Scientist: How does a small helical binder cover a long, oily helix while also satisfying the polar and charged groups nearby? That is the problem posed by this AlpA family transcriptional regulator from Desulfofustis.

The target sequence is: MPMDNTIVPEHLQSLFNEAIEVLHEKLITTVREELATNTGDRLKDKEQAAAYLGIRPCTLSKWITEGTAPKYSKLGSRVLFKQEWLDHFVEQHAVDNLTAPDGQVNHHEKGA

The starting minibinder is: SNYEEKLRRRNVKKIRALSKSFFEGADLLSSKKLRRIASELQNMADKLEKGFSPKSVLKVVRRIRRIAKSV

Folding the sequences together gives this model.
Amino acid sequence: MPMDNTIVPEHLQSLFNEAIEVLHEKLITTVREELATNTGDRLKDKEQAAAYLGIRPCTLSKWITEGTAPKYSKLGSRVLFKQEWLDHFVEQHAVDNLTAPDGQVNHHEKGA
Amino acid sequence: SNYEEKLRRRNVKKIRALSKSFFEGADLLSSKKLRRIASELQNMADKLEKGFSPKSVLKVVRRIRRIAKSV
Repeated sequence: MPMDNTIVPEHLQSLFNEAIEVLHEKLITTVREELATNTGDRLKDKEQAAAYLGIRPCTLSKWITEGTAPKYSKLGSRVLFKQEWLDHFVEQHAVDNLTAPDGQVNHHEKGA
Repeated sequence: SNYEEKLRRRNVKKIRALSKSFFEGADLLSSKKLRRIASELQNMADKLEKGFSPKSVLKVVRRIRRIAKSV
């Protein structure tokens, strides 16, 4: 019954931790391989995304910290953007007479 | 015991974090395969949270190893 099996042996816990780490590394490797084969087309890292948006990487980092950046994914220490997320962000911040109610200004400025 | 309860919480948290990473990878790559893996990991975490034992942990290890071969 469950009580007879409540203690997980250290060896089994080590196997569990190893299995988790191996699968995570497989995911990271898969993403890296996809980025290498499709550099700049569908996926961008922070530097590529900042260049696409016309801003410095440090500005994009600030927006990430403030919660005002485009949608992104964080895989390990890497921040990654799909091209469609960047395009959606640009569309949302496009300014014209019909999309900018009185008194409103575009939230993000280039170069800031 | 407190030790076993802490271990359960830690192991469940590790599986859920891995699932979240797979959901993010699935979105990045538009991958149905990675999304199915993420969902399976979430189900494993739910089951482990409800029934933590050496048998259930071994079942999770075996399943994760099988998934790793398919990625």

Colleague: The binder's first and third helices lie along the target's L12, F16, L23 and L27, and the end of its first helix reaches the target's L75, K82 and W85. All the structures are computed rather than measured, as is every verdict on whether binding rises, falls or holds.

Scientist: What happens with I15V+V61I in the binder?

Colleague: This mutant outperforms the start in silico and becomes the working design. The smaller V15 still touches target F16, while I61, in the third helix, adds target L12 to its contacts with L15 and F16. That may fill the oily surface better, though neither change is isolated.

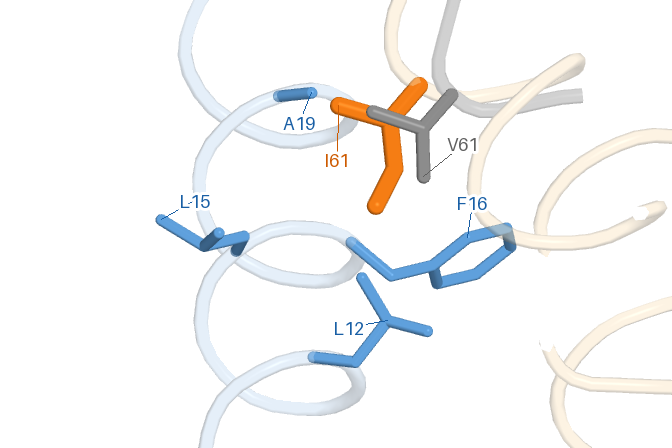
V61I beside target L12, L15, F16 and A19, with the old side chain gray, the new one orange and target residues blue. Only one of the repeated predictions is pictured each time, with dashes for its possible hydrogen bonds; only those that persist from model to model count as bonds in the text.

Scientist: And N11L+L18V+F52Y on top of that?

Colleague: It is predicted to weaken binding, so we leave it. In the first helix, leucine cannot make N11's hydrogen bond to target Q13, and the shorter V18 loses target I20. Loop residue 52 gives up target V8 and only grazes L12. Any of these losses could contribute.

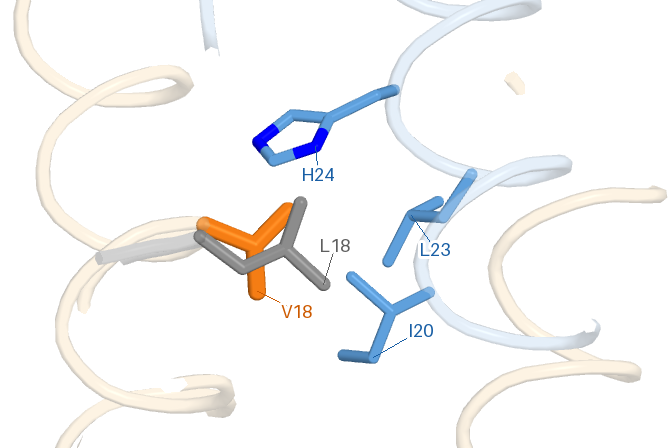
L18V with target I20, L23 and H24.

Scientist: What about G25Y+L29Y+A68E?

Colleague: The modelled interaction gets weaker. Near the end of the first helix, Y25 gains target L27, I28, V31 and L75, and Y29 hydrogen-bonds to the backbone of target V31. But binder S21 and residue 68 lose hydrogen bonds to target G76 and K26, respectively. The added bulk may disturb the surrounding fit.

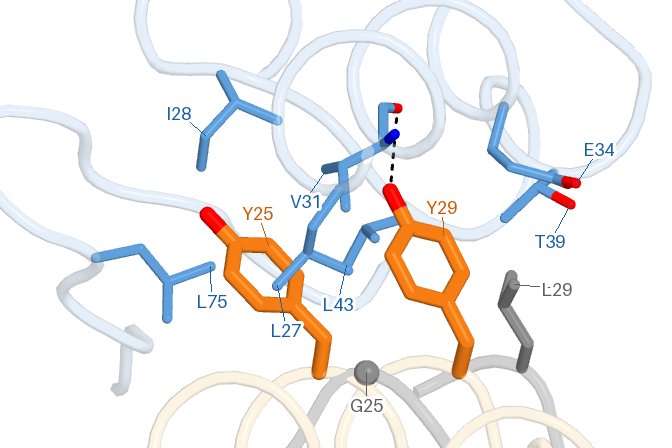
L29Y and G25Y among target L27, I28, V31, E34, L43 and L75.

Scientist: How does F22L+L28A fare?

Colleague: It underperforms in silico. Both first-helix side chains shrink: residue 22 keeps target L27 but loses L23, and residue 28 trades target V31 and S73 for L43. Less nonpolar surface is probably buried.

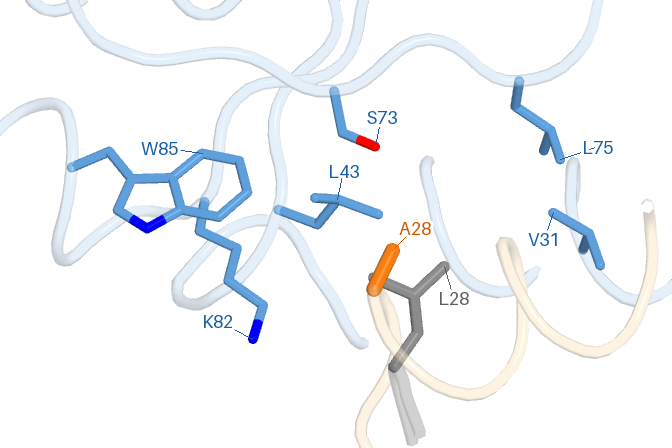
L28A with target V31, L43, S73, L75, K82 and W85.

Scientist: What does V57Y+A68Y do in the third helix?

Colleague: Predicted binding weakens. Y57 adds target V8, and Y68 settles against target V22, L23 and K26. Meanwhile, binder L7 and P54 lose V8, so the ring at 57 may displace neighbours that already cover that spot.

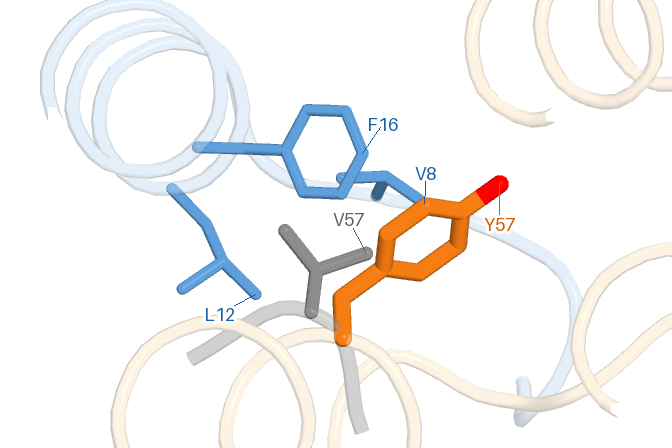
V57Y against target V8, L12 and F16.

Scientist: And A17S+L18V+I61V?

Colleague: The modelled interaction is about unchanged, so the working design stays. Binder S17 only brushes target H24, V18 again loses target I20, and V61 loses target L12, while binder S21 gains a hydrogen bond to H24. Either that compensates, or the extra reach at 18 and 61 matters little.

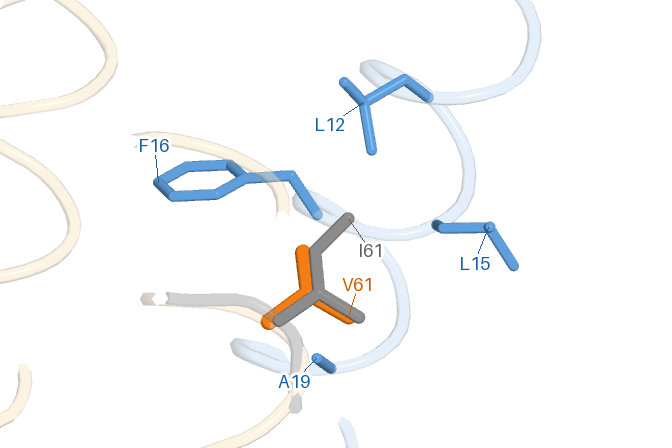
I61V near target L12, L15, F16 and A19.

Scientist: What comes of F22W+E24I+D27E, all in the first helix?

Colleague: This mutant is predicted to strengthen binding, and all its changes enter the working design. W22 lays a broader ring on target L23 and L27, and I24 offers target L75 a nonpolar partner in place of an acid. Whereas D27 has no lasting contact, the longer E27 forms a salt bridge with target K71, a backbone hydrogen bond to K82 and a contact with W85. Binder L28 also gains target L43 and L80. The credit can't be divided.

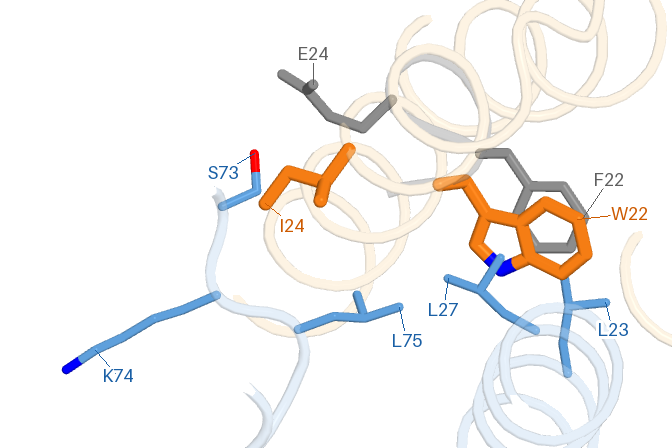
F22W and E24I with target L23, L27, S73, K74 and L75.

Scientist: What about the arginines of L18R+S30R+K55R?

Colleague: The modelled interaction gets much weaker. Binder R18 pairs with target E21 but abandons L23. In the loop, R30 pairs with target E84, yet puts positive charge beside K82, where serine made a hydrogen bond. Binder E27 loses its contacts, and R55 has none that last. Repulsion and lost packing plausibly outweigh the new salt bridges.

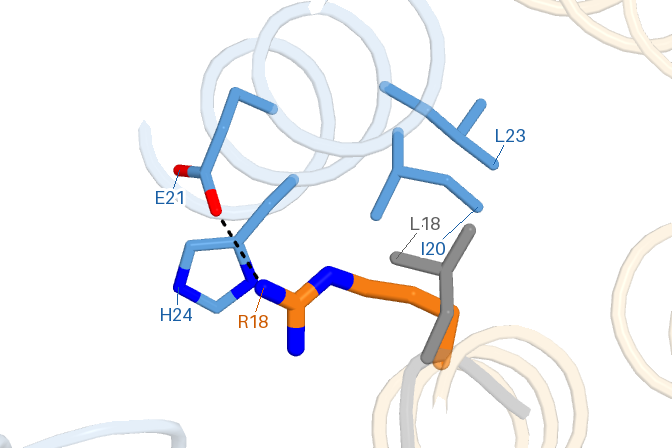
L18R with target I20, E21, L23 and H24.

Scientist: Where does W22Y+V57M come out?

Colleague: About level in silico, and it isn't kept. Binder Y22 retains target L23 and L27 and hydrogen-bonds to the L23 backbone, so another aromatic ring seems to serve. The flexible M57 adds target V8 and Q13, while binder L7 loses Q13.

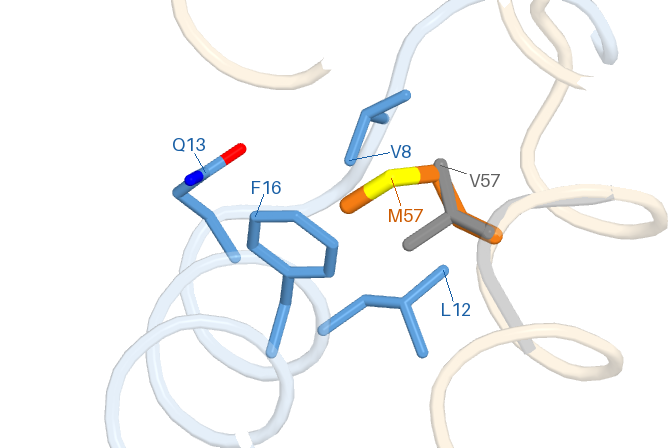
V57M with target V8, L12, Q13 and F16.

Scientist: And K55Q+V71F?

Colleague: Predicted binding holds steady, so the working design stands. Binder residue 55 has no lasting target contact either way. At the binder's tip, F71 rests on target K26 and makes a backbone hydrogen bond to it, where valine only grazes it. Such an exposed edge may offer little to gain.

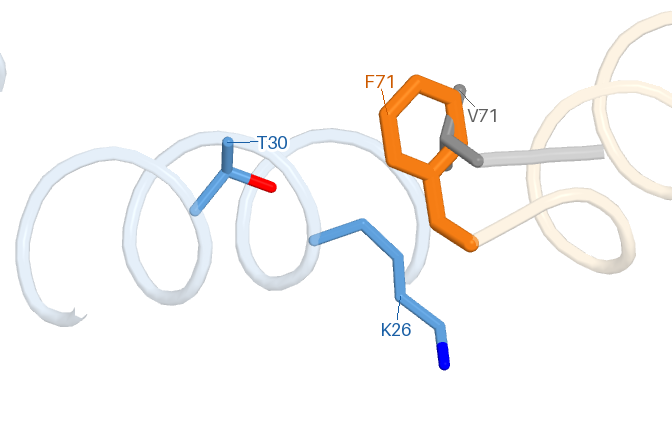
V71F beside target K26 and T30.

Scientist: What happens with R10L+L28G?

Colleague: It underperforms badly in silico. Binder residue 10 stays clear of the target. L28, however, sits among target L43, S73, L80 and W85, and glycine leaves only a faint touch on W85. Binder I24 loses target L75, and E27 loses K71 and K82. Glycine probably empties the pocket and loosens the helix end.

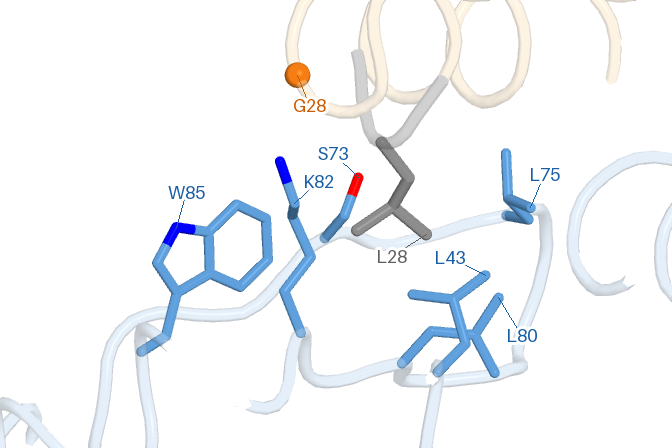
L28G with target L43, S73, L75, L80, K82 and W85.

Scientist: How about S19A+S21Q+S30D?

Colleague: The modelled interaction gets stronger, and this becomes the working design. In the first helix, S21 hardly reaches the target, but the longer Q21 lies against target H24 and L75 and hydrogen-bonds to H24 and the backbone of K74 and G76. Binder D30 turns a hydrogen bond with target K82 into a salt bridge. A19 makes no lasting contact, though alanine generally favors a helix. Each could contribute.

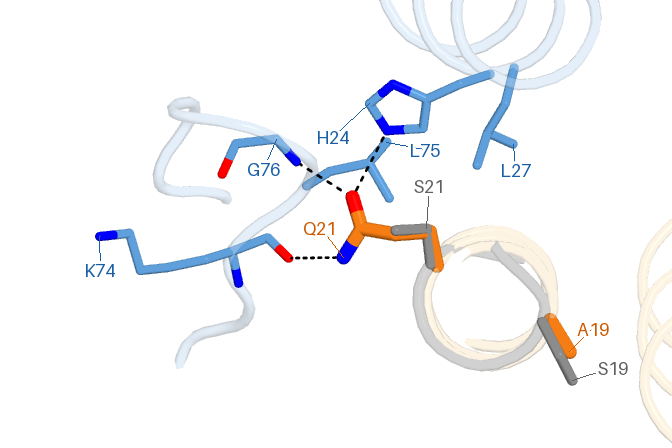
S21Q and S19A with target H24, L27, K74, L75 and G76.

Scientist: What does L28Q+V57L give?

Colleague: It is predicted to weaken binding sharply. Binder Q28 keeps target L43 and L80 and hydrogen-bonds to S73, but loses W85, and binder Q21 loses its hydrogen bond to target H24. L57 touches the same residues as valine. The likelier cost is burying a polar amide in an oily pocket.

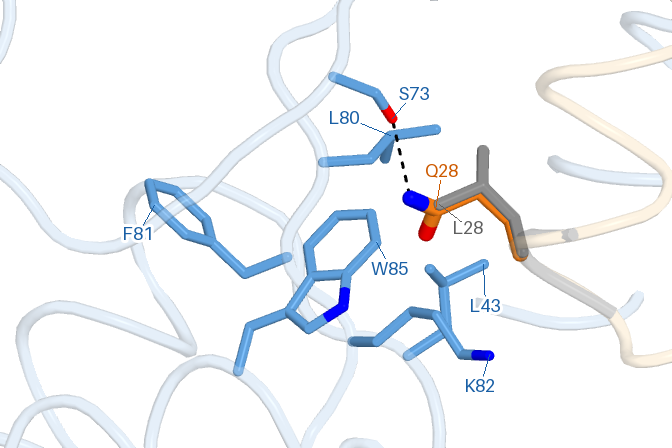
L28Q among target L43, S73, L80, F81, K82 and W85.

Scientist: And Y3W+L7W+L48Y?

Colleague: It performs about the same in silico and isn't adopted. At the binder's N-terminal end, W3 gains target T6, I7 and V8, while W7 keeps V8 and hydrogen-bonds to Q13. In the second helix, Y48 lets go of target F16, and binder F52 shifts from V8 to F16. The gains and losses may cancel.

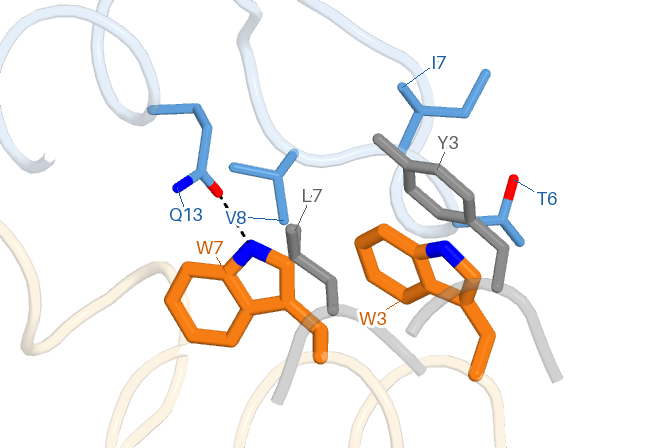
L7W and Y3W with target T6, I7, V8 and Q13.

Scientist: What about N11A+V15D?

Colleague: The modelled interaction is essentially preserved, and the working design stays. Binder A11 keeps target F16 without the hydrogen bond to Q13, so that bond looks dispensable. D15 only skims target F16 and I20. An acid beside an oily patch might be expected to cost something, and the contacts don't explain the tolerance.

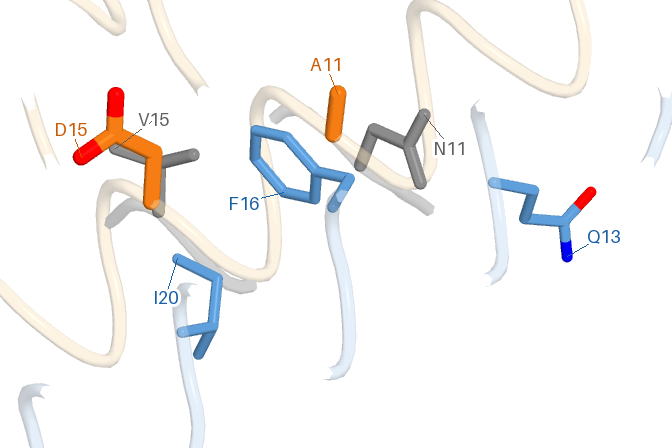
N11A and V15D with target Q13, F16 and I20.

Scientist: How does W22L+P54M+V71E do?

Colleague: It underperforms the working design in silico. Leucine at binder position 22 again loses target L23. At the start of the third helix, M54 gains target L12 but drops proline's contacts with T6 and I7. E71 remains marginal. Losing the ring, the rigid proline or both could be responsible.

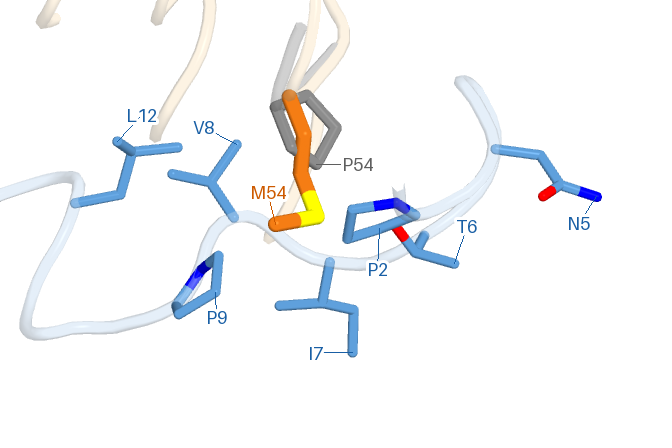
P54M with target N5, T6, I7, V8, P9 and L12.

Scientist: And N11S+L28F?

Colleague: Predicted binding gets weaker. Binder S11 loses the hydrogen bond to target Q13, but so does alanine without evident cost. F28 adds target S73, F81, K82 and a backbone hydrogen bond to R42, while binder E27 loses target W85. The ring may fit this pocket awkwardly, despite touching more of it.

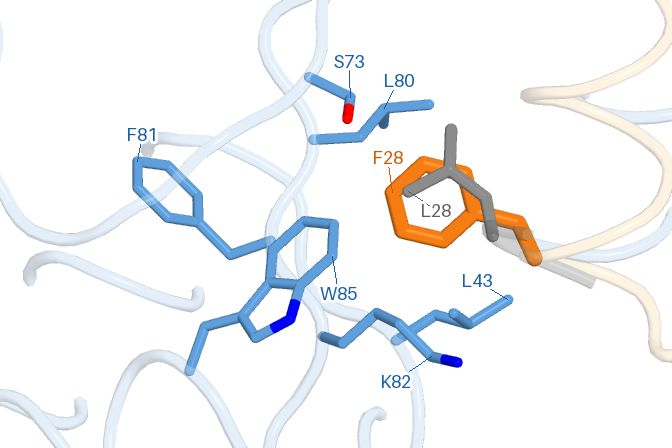
L28F among target L43, S73, L80, F81, K82 and W85.

Scientist: What about L58F+V71D?

Colleague: It leaves the modelled interaction much as it is, and isn't kept. In the third helix, F58 meets target L12 just as leucine does. D71 has no lasting contact, and new backbone hydrogen bonds from binder I67, A68 and S70 to target K26 bring no evident benefit.

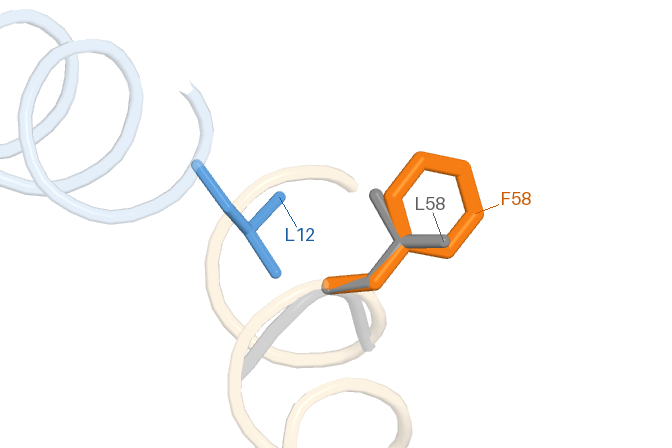
L58F against target L12.

Scientist: Which design is best overall?

Colleague: The one carrying I15V+S19A+S21Q+F22W+E24I+D27E+S30D+V61I. It far outperforms the start in silico, and its interface is predicted with confidence.

Its sequence is: SNYEEKLRRRNVKKVRALAKQWFIGAELLDSKKLRRIASELQNMADKLEKGFSPKSVLKVIRRIRRIAKSV

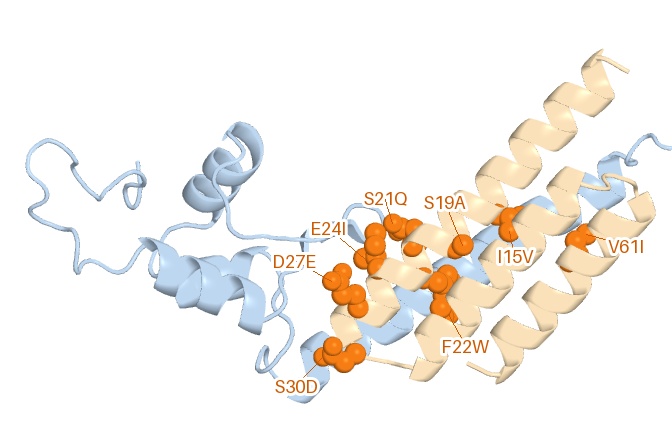
The final complex, with the target pale blue, the binder pale orange and side chains that differ from the start as orange spheres.

Scientist: So what does this target want from a binder?

Colleague: The predictions favor a continuous, well-fitted nonpolar face, though individual preferences are inferred from changes made in groups. Binder V57, V60 and I61 cover target F16 and its surroundings, P54 meets the target's N-terminal loop, and L18, I64 and I67 gather around target L23. Position 22 seems to want an aromatic ring, tryptophan or tyrosine, spanning target L23 and L27. Position 28 looks the most exacting: leucine suits the pocket of target L43, L80 and W85, and every mutant with something smaller, polar or aromatic there is predicted to bind more weakly.

Around that core, the predictions favor glutamine at binder position 21 to reach target H24 and the backbone near L75, isoleucine at 24 against L75, and acids at 27 and 30 near target K82. They argue against positive charge beside that lysine, giving up contact with L23, and adding bulky rings merely to touch more surface.